Q: Which surface does this minibinder cover? The target is an antirestriction protein, or perhaps one domain of it, from an unclassified Desulfovibrio.

Target: MSQKITDDLITESLIPTEKMLDAIIRHFGVGATAVEMTVYAYMRHLCPDYDGGMWNYYELSNGGFYMAPEGEMFYNLVSPNSYEDAMTSKEAGITACLFAFSFVAGKYQSQRLCNHYEWLWEYTSYCGSNSAQKILAAID

Starting binder: DELDDYLDRMDEYGEQLEEASSAEEIREILEEMIDDYVEFGIENGFIGENVAERFEFSFEGFSESSLEVIREYLEEYEAEN

The predicted pose of the binder on its target:
Amino acid sequence: MSQKITDDLITESLIPTEKMLDAIIRHFGVGATAVEMTVYAYMRHLCPDYDGGMWNYYELSNGGFYMAPEGEMFYNLVSPNSYEDAMTSKEAGITACLFAFSFVAGKYQSQRLCNHYEWLWEYTSYCGSNSAQKILAAID
Amino acid sequence: DELDDYLDRMDEYGEQLEEASSAEEIREILEEMIDDYVEFGIENGFIGENVAERFEFSFEGFSESSLEVIREYLEEYEAEN
């Protein structure tokens, strides 16, 4: 159990473009290309409106990581459980990451990916109640 | 499925990286991994040209620093496993 008074807050930090490759390798090691591709594949699958583009990478203060499409775009997200809603780039990116981390964790039997899933899942409660409800409903 | 096959190939590249004995071998394996990543991503519509250009730029400008980071990670991973 954490002893820090401020541990109730999980914050994000944008990773500078020149540090993106180093960061994803630090978080996922040799699995970085597998994780990143799976995130893109889920984004394409979940969001018919997604047409590629640049992505931002974020560090989470609890040790987590996520990535999301650059810009302030809205996507119609359709999940495998039939949930459908409009999502911001951040909401959709987090959703795609949660699906991808879970999928690759199972495929590779990776505790590292399980940890990243849990750290990102924990962060959803800091995104605001509306965003958290949408993300959690999509991954249910 | 095609994503599942891609992940099997990435796992195989990871095994090759663990067995590599020189920076030259690591570079050759990484080049093949990144080529596979770019080709697969574009062919399946998972990534756009902007993402693919990021990796091409990295190979031209930052491949040596990327190799060093990956080698350090592999050494740390092997010590833990």

A: It covers a mostly helical face, including target I25, M37, Y40 and Y108, and the loop around G53. All structures and binding outcomes here are computed, not measured.

Q: Is I34→H/R54→L worth synthesizing for tighter binding?

A: No, predicted binding is far worse. The original side chains only graze target T33 and M20, and the variant has no reliable pose, so contacts leave the loss unexplained.

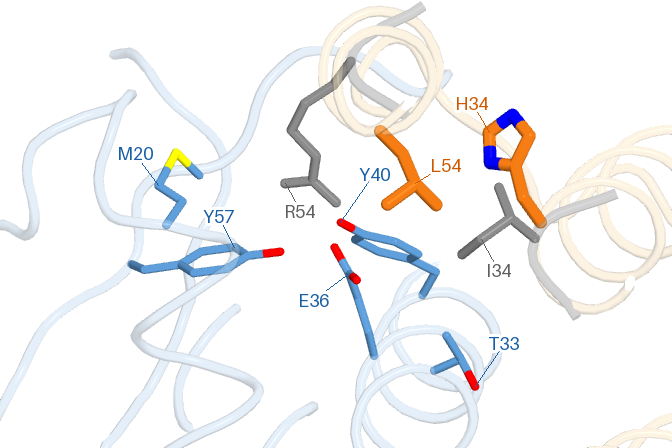
I34→H/R54→L is overlaid on the earlier pose near target M20 and T33, with old side chains gray, new ones orange and target residues blue. Here and below, any dashes link polar atoms that lie close in one sampled model; the text counts only contacts that most of the models share.

Q: Would you expect Y6→F/Y73→E to help engagement?

A: No, it should hinder it badly. Without a hydroxyl, binder F6 loses the hydrogen bond to target T33's backbone. Binder E73 gives up tyrosine's packing on target G29 and R112, and helix 1 sheds other contacts.

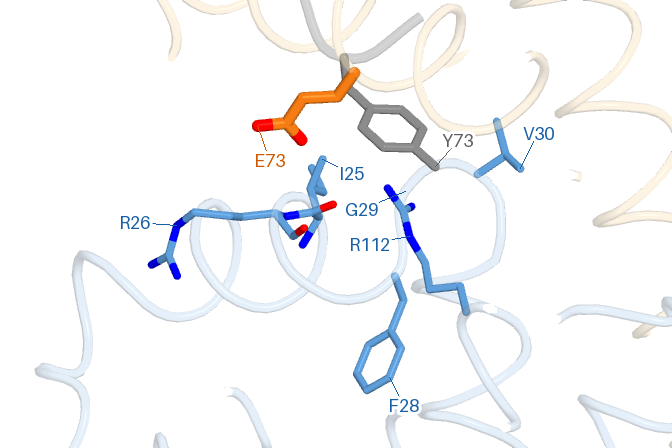
Y73→E is shown with target R26, G29 and R112.

Q: Frankly, is R54→F/Y73→F bad news?

A: Yes, predicted binding suffers greatly. No dependable pose emerges to show whether losing the arginine or the tyrosine hydroxyl matters more.

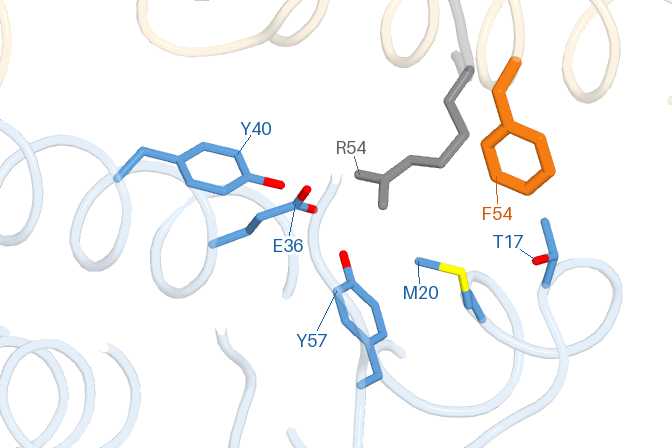
R54→F is shown with target M20 and E36.

Q: Is L7→V/R54→M worth making?

A: No, it probably binds far worse, and its placement is uncertain. Binder L7 lies against target A34, F103, K107 and Y108, a patch the shorter valine may underfill.

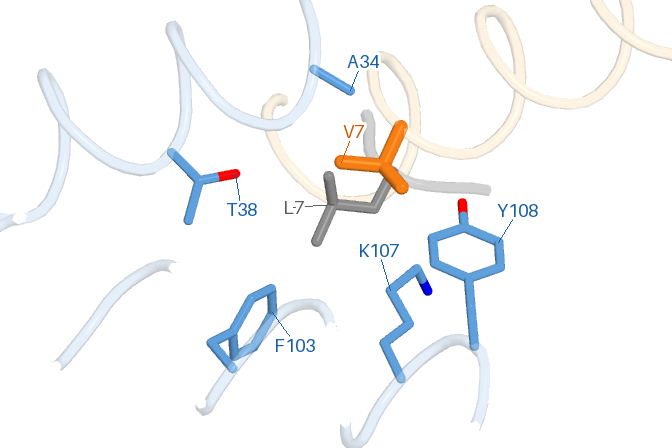
L7→V is shown with target F103, K107 and Y108.

Q: Should D8→F/M10→S help?

A: No, it should hinder engagement. Both salt bridges to target K107, from binder D8 and D4, disappear. Binder F8 finds no lasting partner, and little S10 only brushes target A34, where methionine packed.

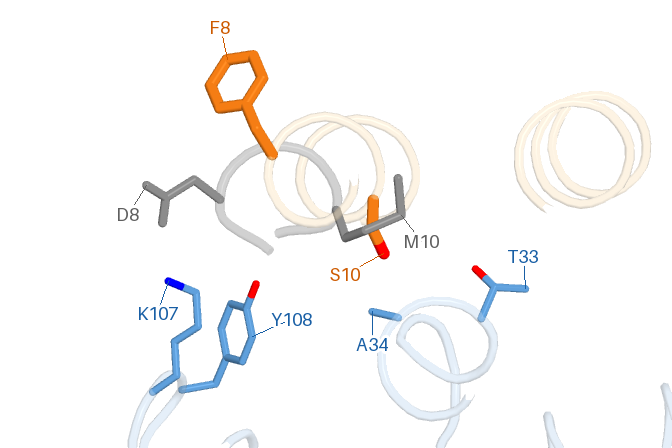
D8→F/M10→S is shown with target A34 and K107.

Q: Is I47→L/R54→G/F55→W bad news?

A: Yes, predicted binding falls sharply, with no trustworthy pose. Leucine may fit target Y40 less well than isoleucine, glycine may loosen binder helix 3, or tryptophan may crowd it.

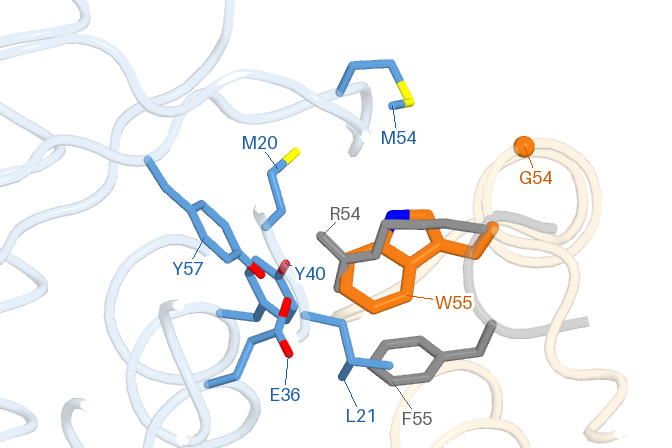
R54→G/F55→W is overlaid on the earlier pose near target M20, L21 and E36.

Q: Does L7→V/Y73→F merit synthesis?

A: No, it probably binds far worse. The replacements trim side chains resting on target F103 and R112, respectively, but without a credible pose neither can be singled out.

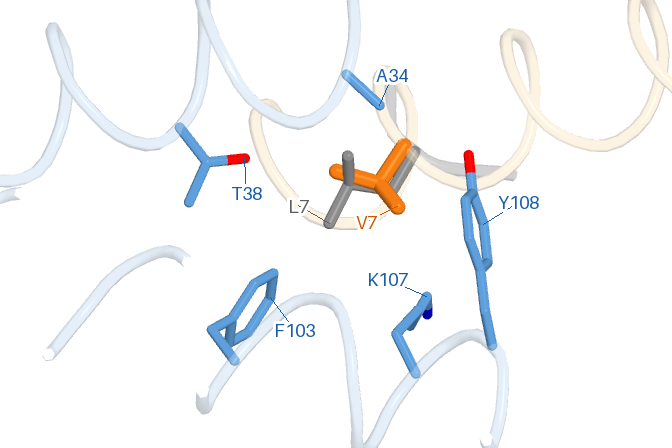
L7→V is shown with target A34 and F103.

Q: Would D11→G/G48→N/Y73→E help engagement?

A: Yes, it should help, and this becomes the working design. Binder N48 packs on target G52 and hydrogen-bonds to its backbone, where glycine had no steady contact. Binder E73 rests on target I25 and pairs with positively charged R112, while binder G11 largely releases target Y108. Y73→E also appears in round 2's loss, so its effect may depend on its companions.

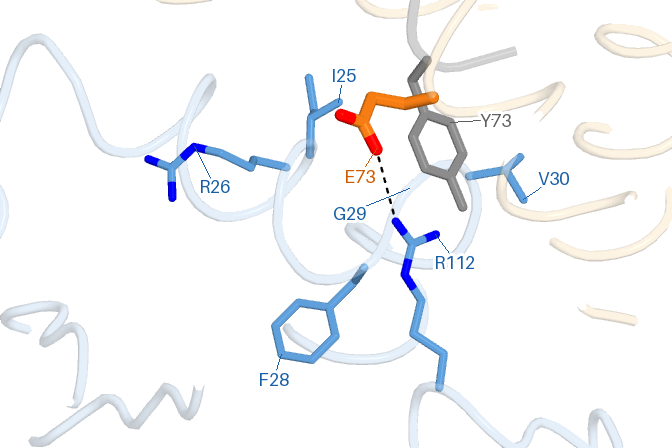
Y73→E is shown with target I25 and R112.

Q: Is M10→R/F62→L bad news?

A: Yes, predicted binding drops steeply, and the pose is unresolved. Binder M10 covers target A34, and F62 covers target L21 and I25. A charge against nonpolar A34 is a plausible problem.

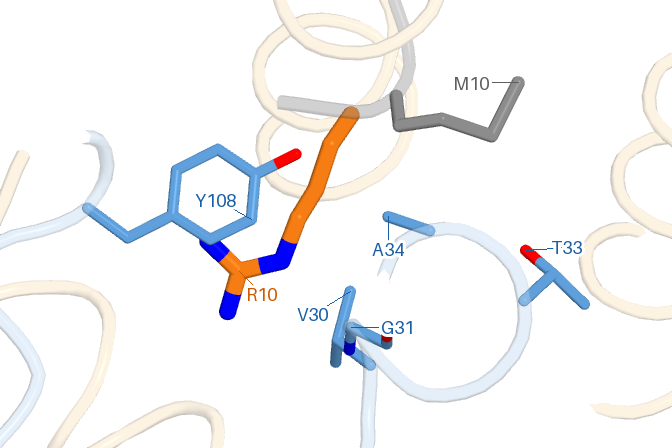
M10→R is shown with target V30 and A34.

Q: Is I70→T/L74→V worth synthesizing?

A: Probably not; predicted binding looks unchanged, so the working design stays. Binder T70 lets go of target I25, while V74 still meets target V30. This edge seems to tolerate smaller side chains.

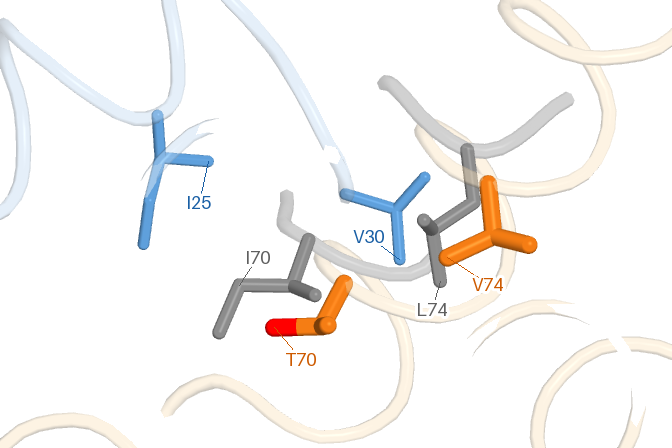
I70→T/L74→V is shown with target I25 and V30.

Q: Do you expect F40→L/F46→Y to help?

A: No, it should hinder engagement severely. Binder L40 no longer reaches target M37, while Y46 keeps phenylalanine's contacts with target M37, Y40, A41 and R44. That suggests the lost ring matters, though the added hydroxyl could also cost.

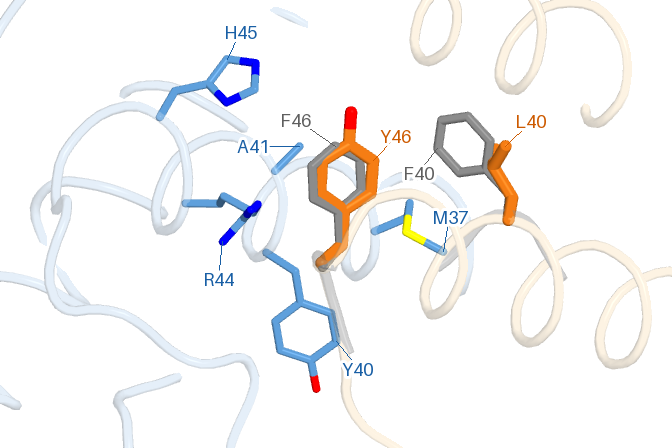
F40→L/F46→Y is shown with target M37, Y40 and R44.

Q: Honestly, is N48→E/N81→S bad news?

A: Yes, predicted binding suffers heavily. Binder E48 loses the hydrogen bonds to target G52 and brings negative charge near target D51. Binder N81 hardly touches the target, making position 48 the likelier cause.

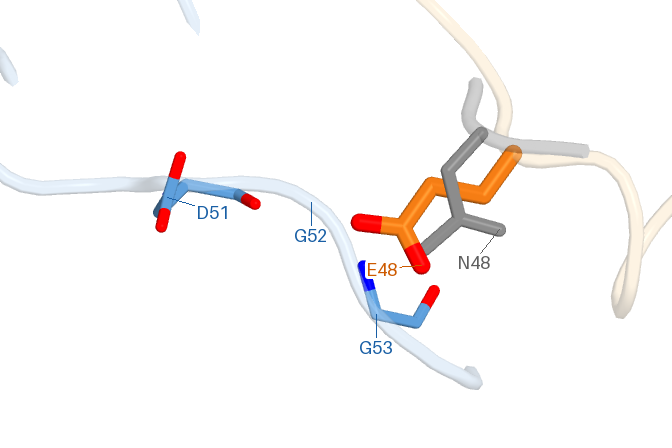
N48→E is shown with target D51 and G52.

Q: Is D4→L/I47→L worth making?

A: No, it probably binds far worse, with no settled pose. Leucine cannot supply binder D4's salt bridge to target K107, and it changes the shape binder position 47 presents to target Y40.

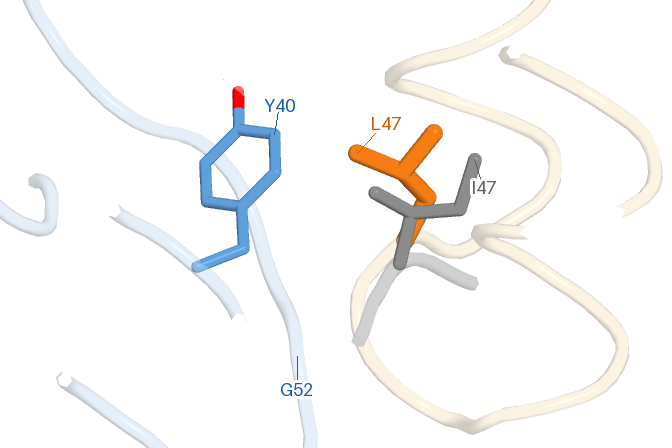
I47→L is shown with target Y40 and G52.

Q: Would F40→A/F62→R help engagement?

A: No, it should hinder it greatly. The pose is unreliable, but alanine presumably leaves target M37 less covered, and arginine brings charge to greasy target L21 and I25.

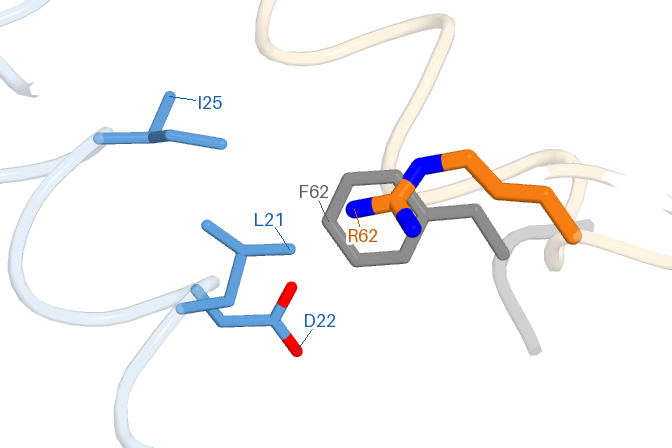
F62→R is overlaid on the earlier pose near target L21 and I25.

Q: Is Y37→G/F55→I bad news?

A: No, good news: predicted binding rises, and both replacements join the working design. Binder position 37 gives up packing on target T33, E36 and M37 and a hydrogen bond to E36, while position 55 leaves target L21. However, binder Y6, I47 and V51 gain packing on target A34, M37 and Y40, respectively. Removing bulk may let those neighbours settle.

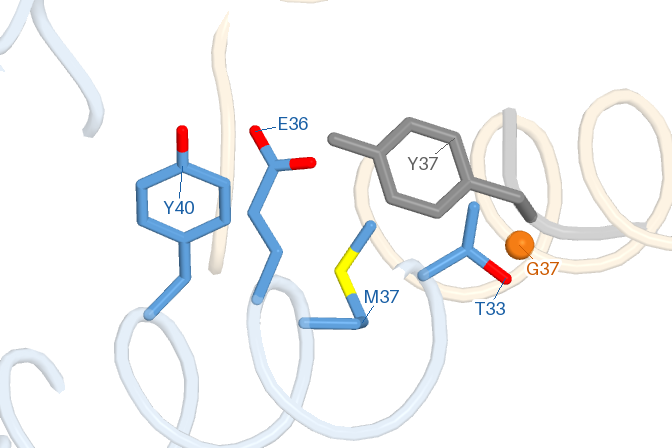
Y37→G is shown with target T33, E36 and M37.

Q: Does L3→I/L7→I/F62→L merit synthesis?

A: Probably not; predicted binding is about level, and nothing carries forward. Binder I3 trades target T38 for H45, I7 keeps target K107 and Y108 but loses F103, and L62 retains only target L21. Similarly hydrophobic side chains appear tolerable here.

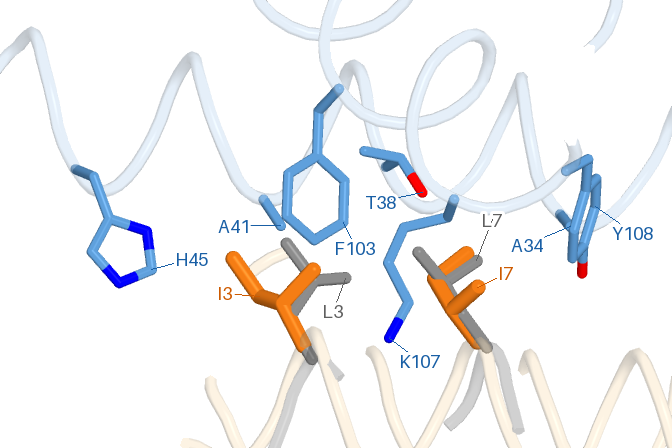
L3→I/L7→I is shown with target H45, F103 and Y108.

Q: Should M10→L/R54→F help?

A: No, it should hinder engagement. Binder L10 still meets target A34. In the working design, binder R54 now forms a salt bridge with target E36 and hydrogen bonds to target Y40 and Y57. Phenylalanine keeps only the packing on target T17, M20 and M54, so lost polar contacts may explain the decline.

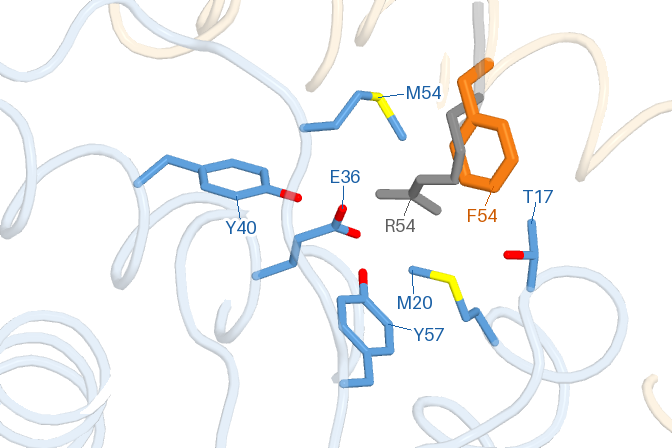
R54→F is shown with target E36, Y40 and Y57.

Q: Is S58→N/F62→L bad news?

A: No, predicted binding rises, and both are kept. The longer binder N58 hydrogen-bonds to target T17's backbone, which serine only skims. Binder L62 preserves the packing on target L21 and I25. The new bond may supply the gain, though it is never tested alone.

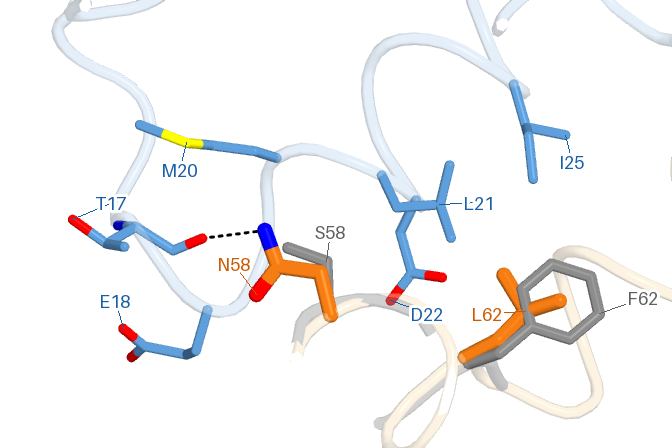
S58→N/F62→L is shown with target T17, L21 and I25.

Q: Which design is best overall?

A: That one, carrying D11→G/Y37→G/G48→N/F55→I/S58→N/F62→L/Y73→E. It is predicted to bind far better than the start, with a confidently modelled interface.

Final binder: DELDDYLDRMGEYGEQLEEASSAEEIREILEEMIDDGVEFGIENGFINENVAERIEFNFEGLSESSLEVIREELEEYEAEN

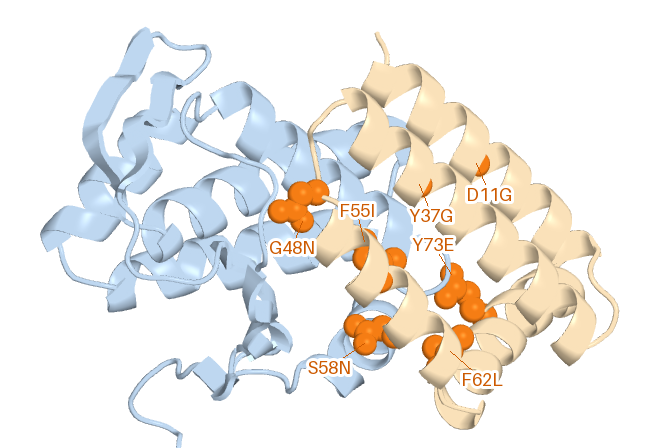
The final complex has the target pale blue, the binder pale orange and the changed side chains as orange spheres.

Q: What does this target want from a binder?

A: The predictions favor hydrophobic packing bordered by matched polar groups, though grouped replacements leave individual roles uncertain. Binder positions 3 and 7 suit leucine or isoleucine near target F103 and Y108. Binder Y6, F40, F46 and I47 surround target M37, M10 covers target A34, and leucine or phenylalanine at 62 covers target L21 and I25.

Charge pairing is favored from binder D4 and D8 to target K107, and from binder E73 to target R112. Asparagines at binder 48 and 58 reach the target backbone at G52 and T17. Arginine is worth keeping at binder 54, since every variant replacing it fares worse, although the final model shows only its packing.

The predictions accept less bulk at binder 37 and 55 together. They discourage valine at 7, smaller side chains at 40, leucine at 47, glutamate at 48, and arginine at 10 or 62.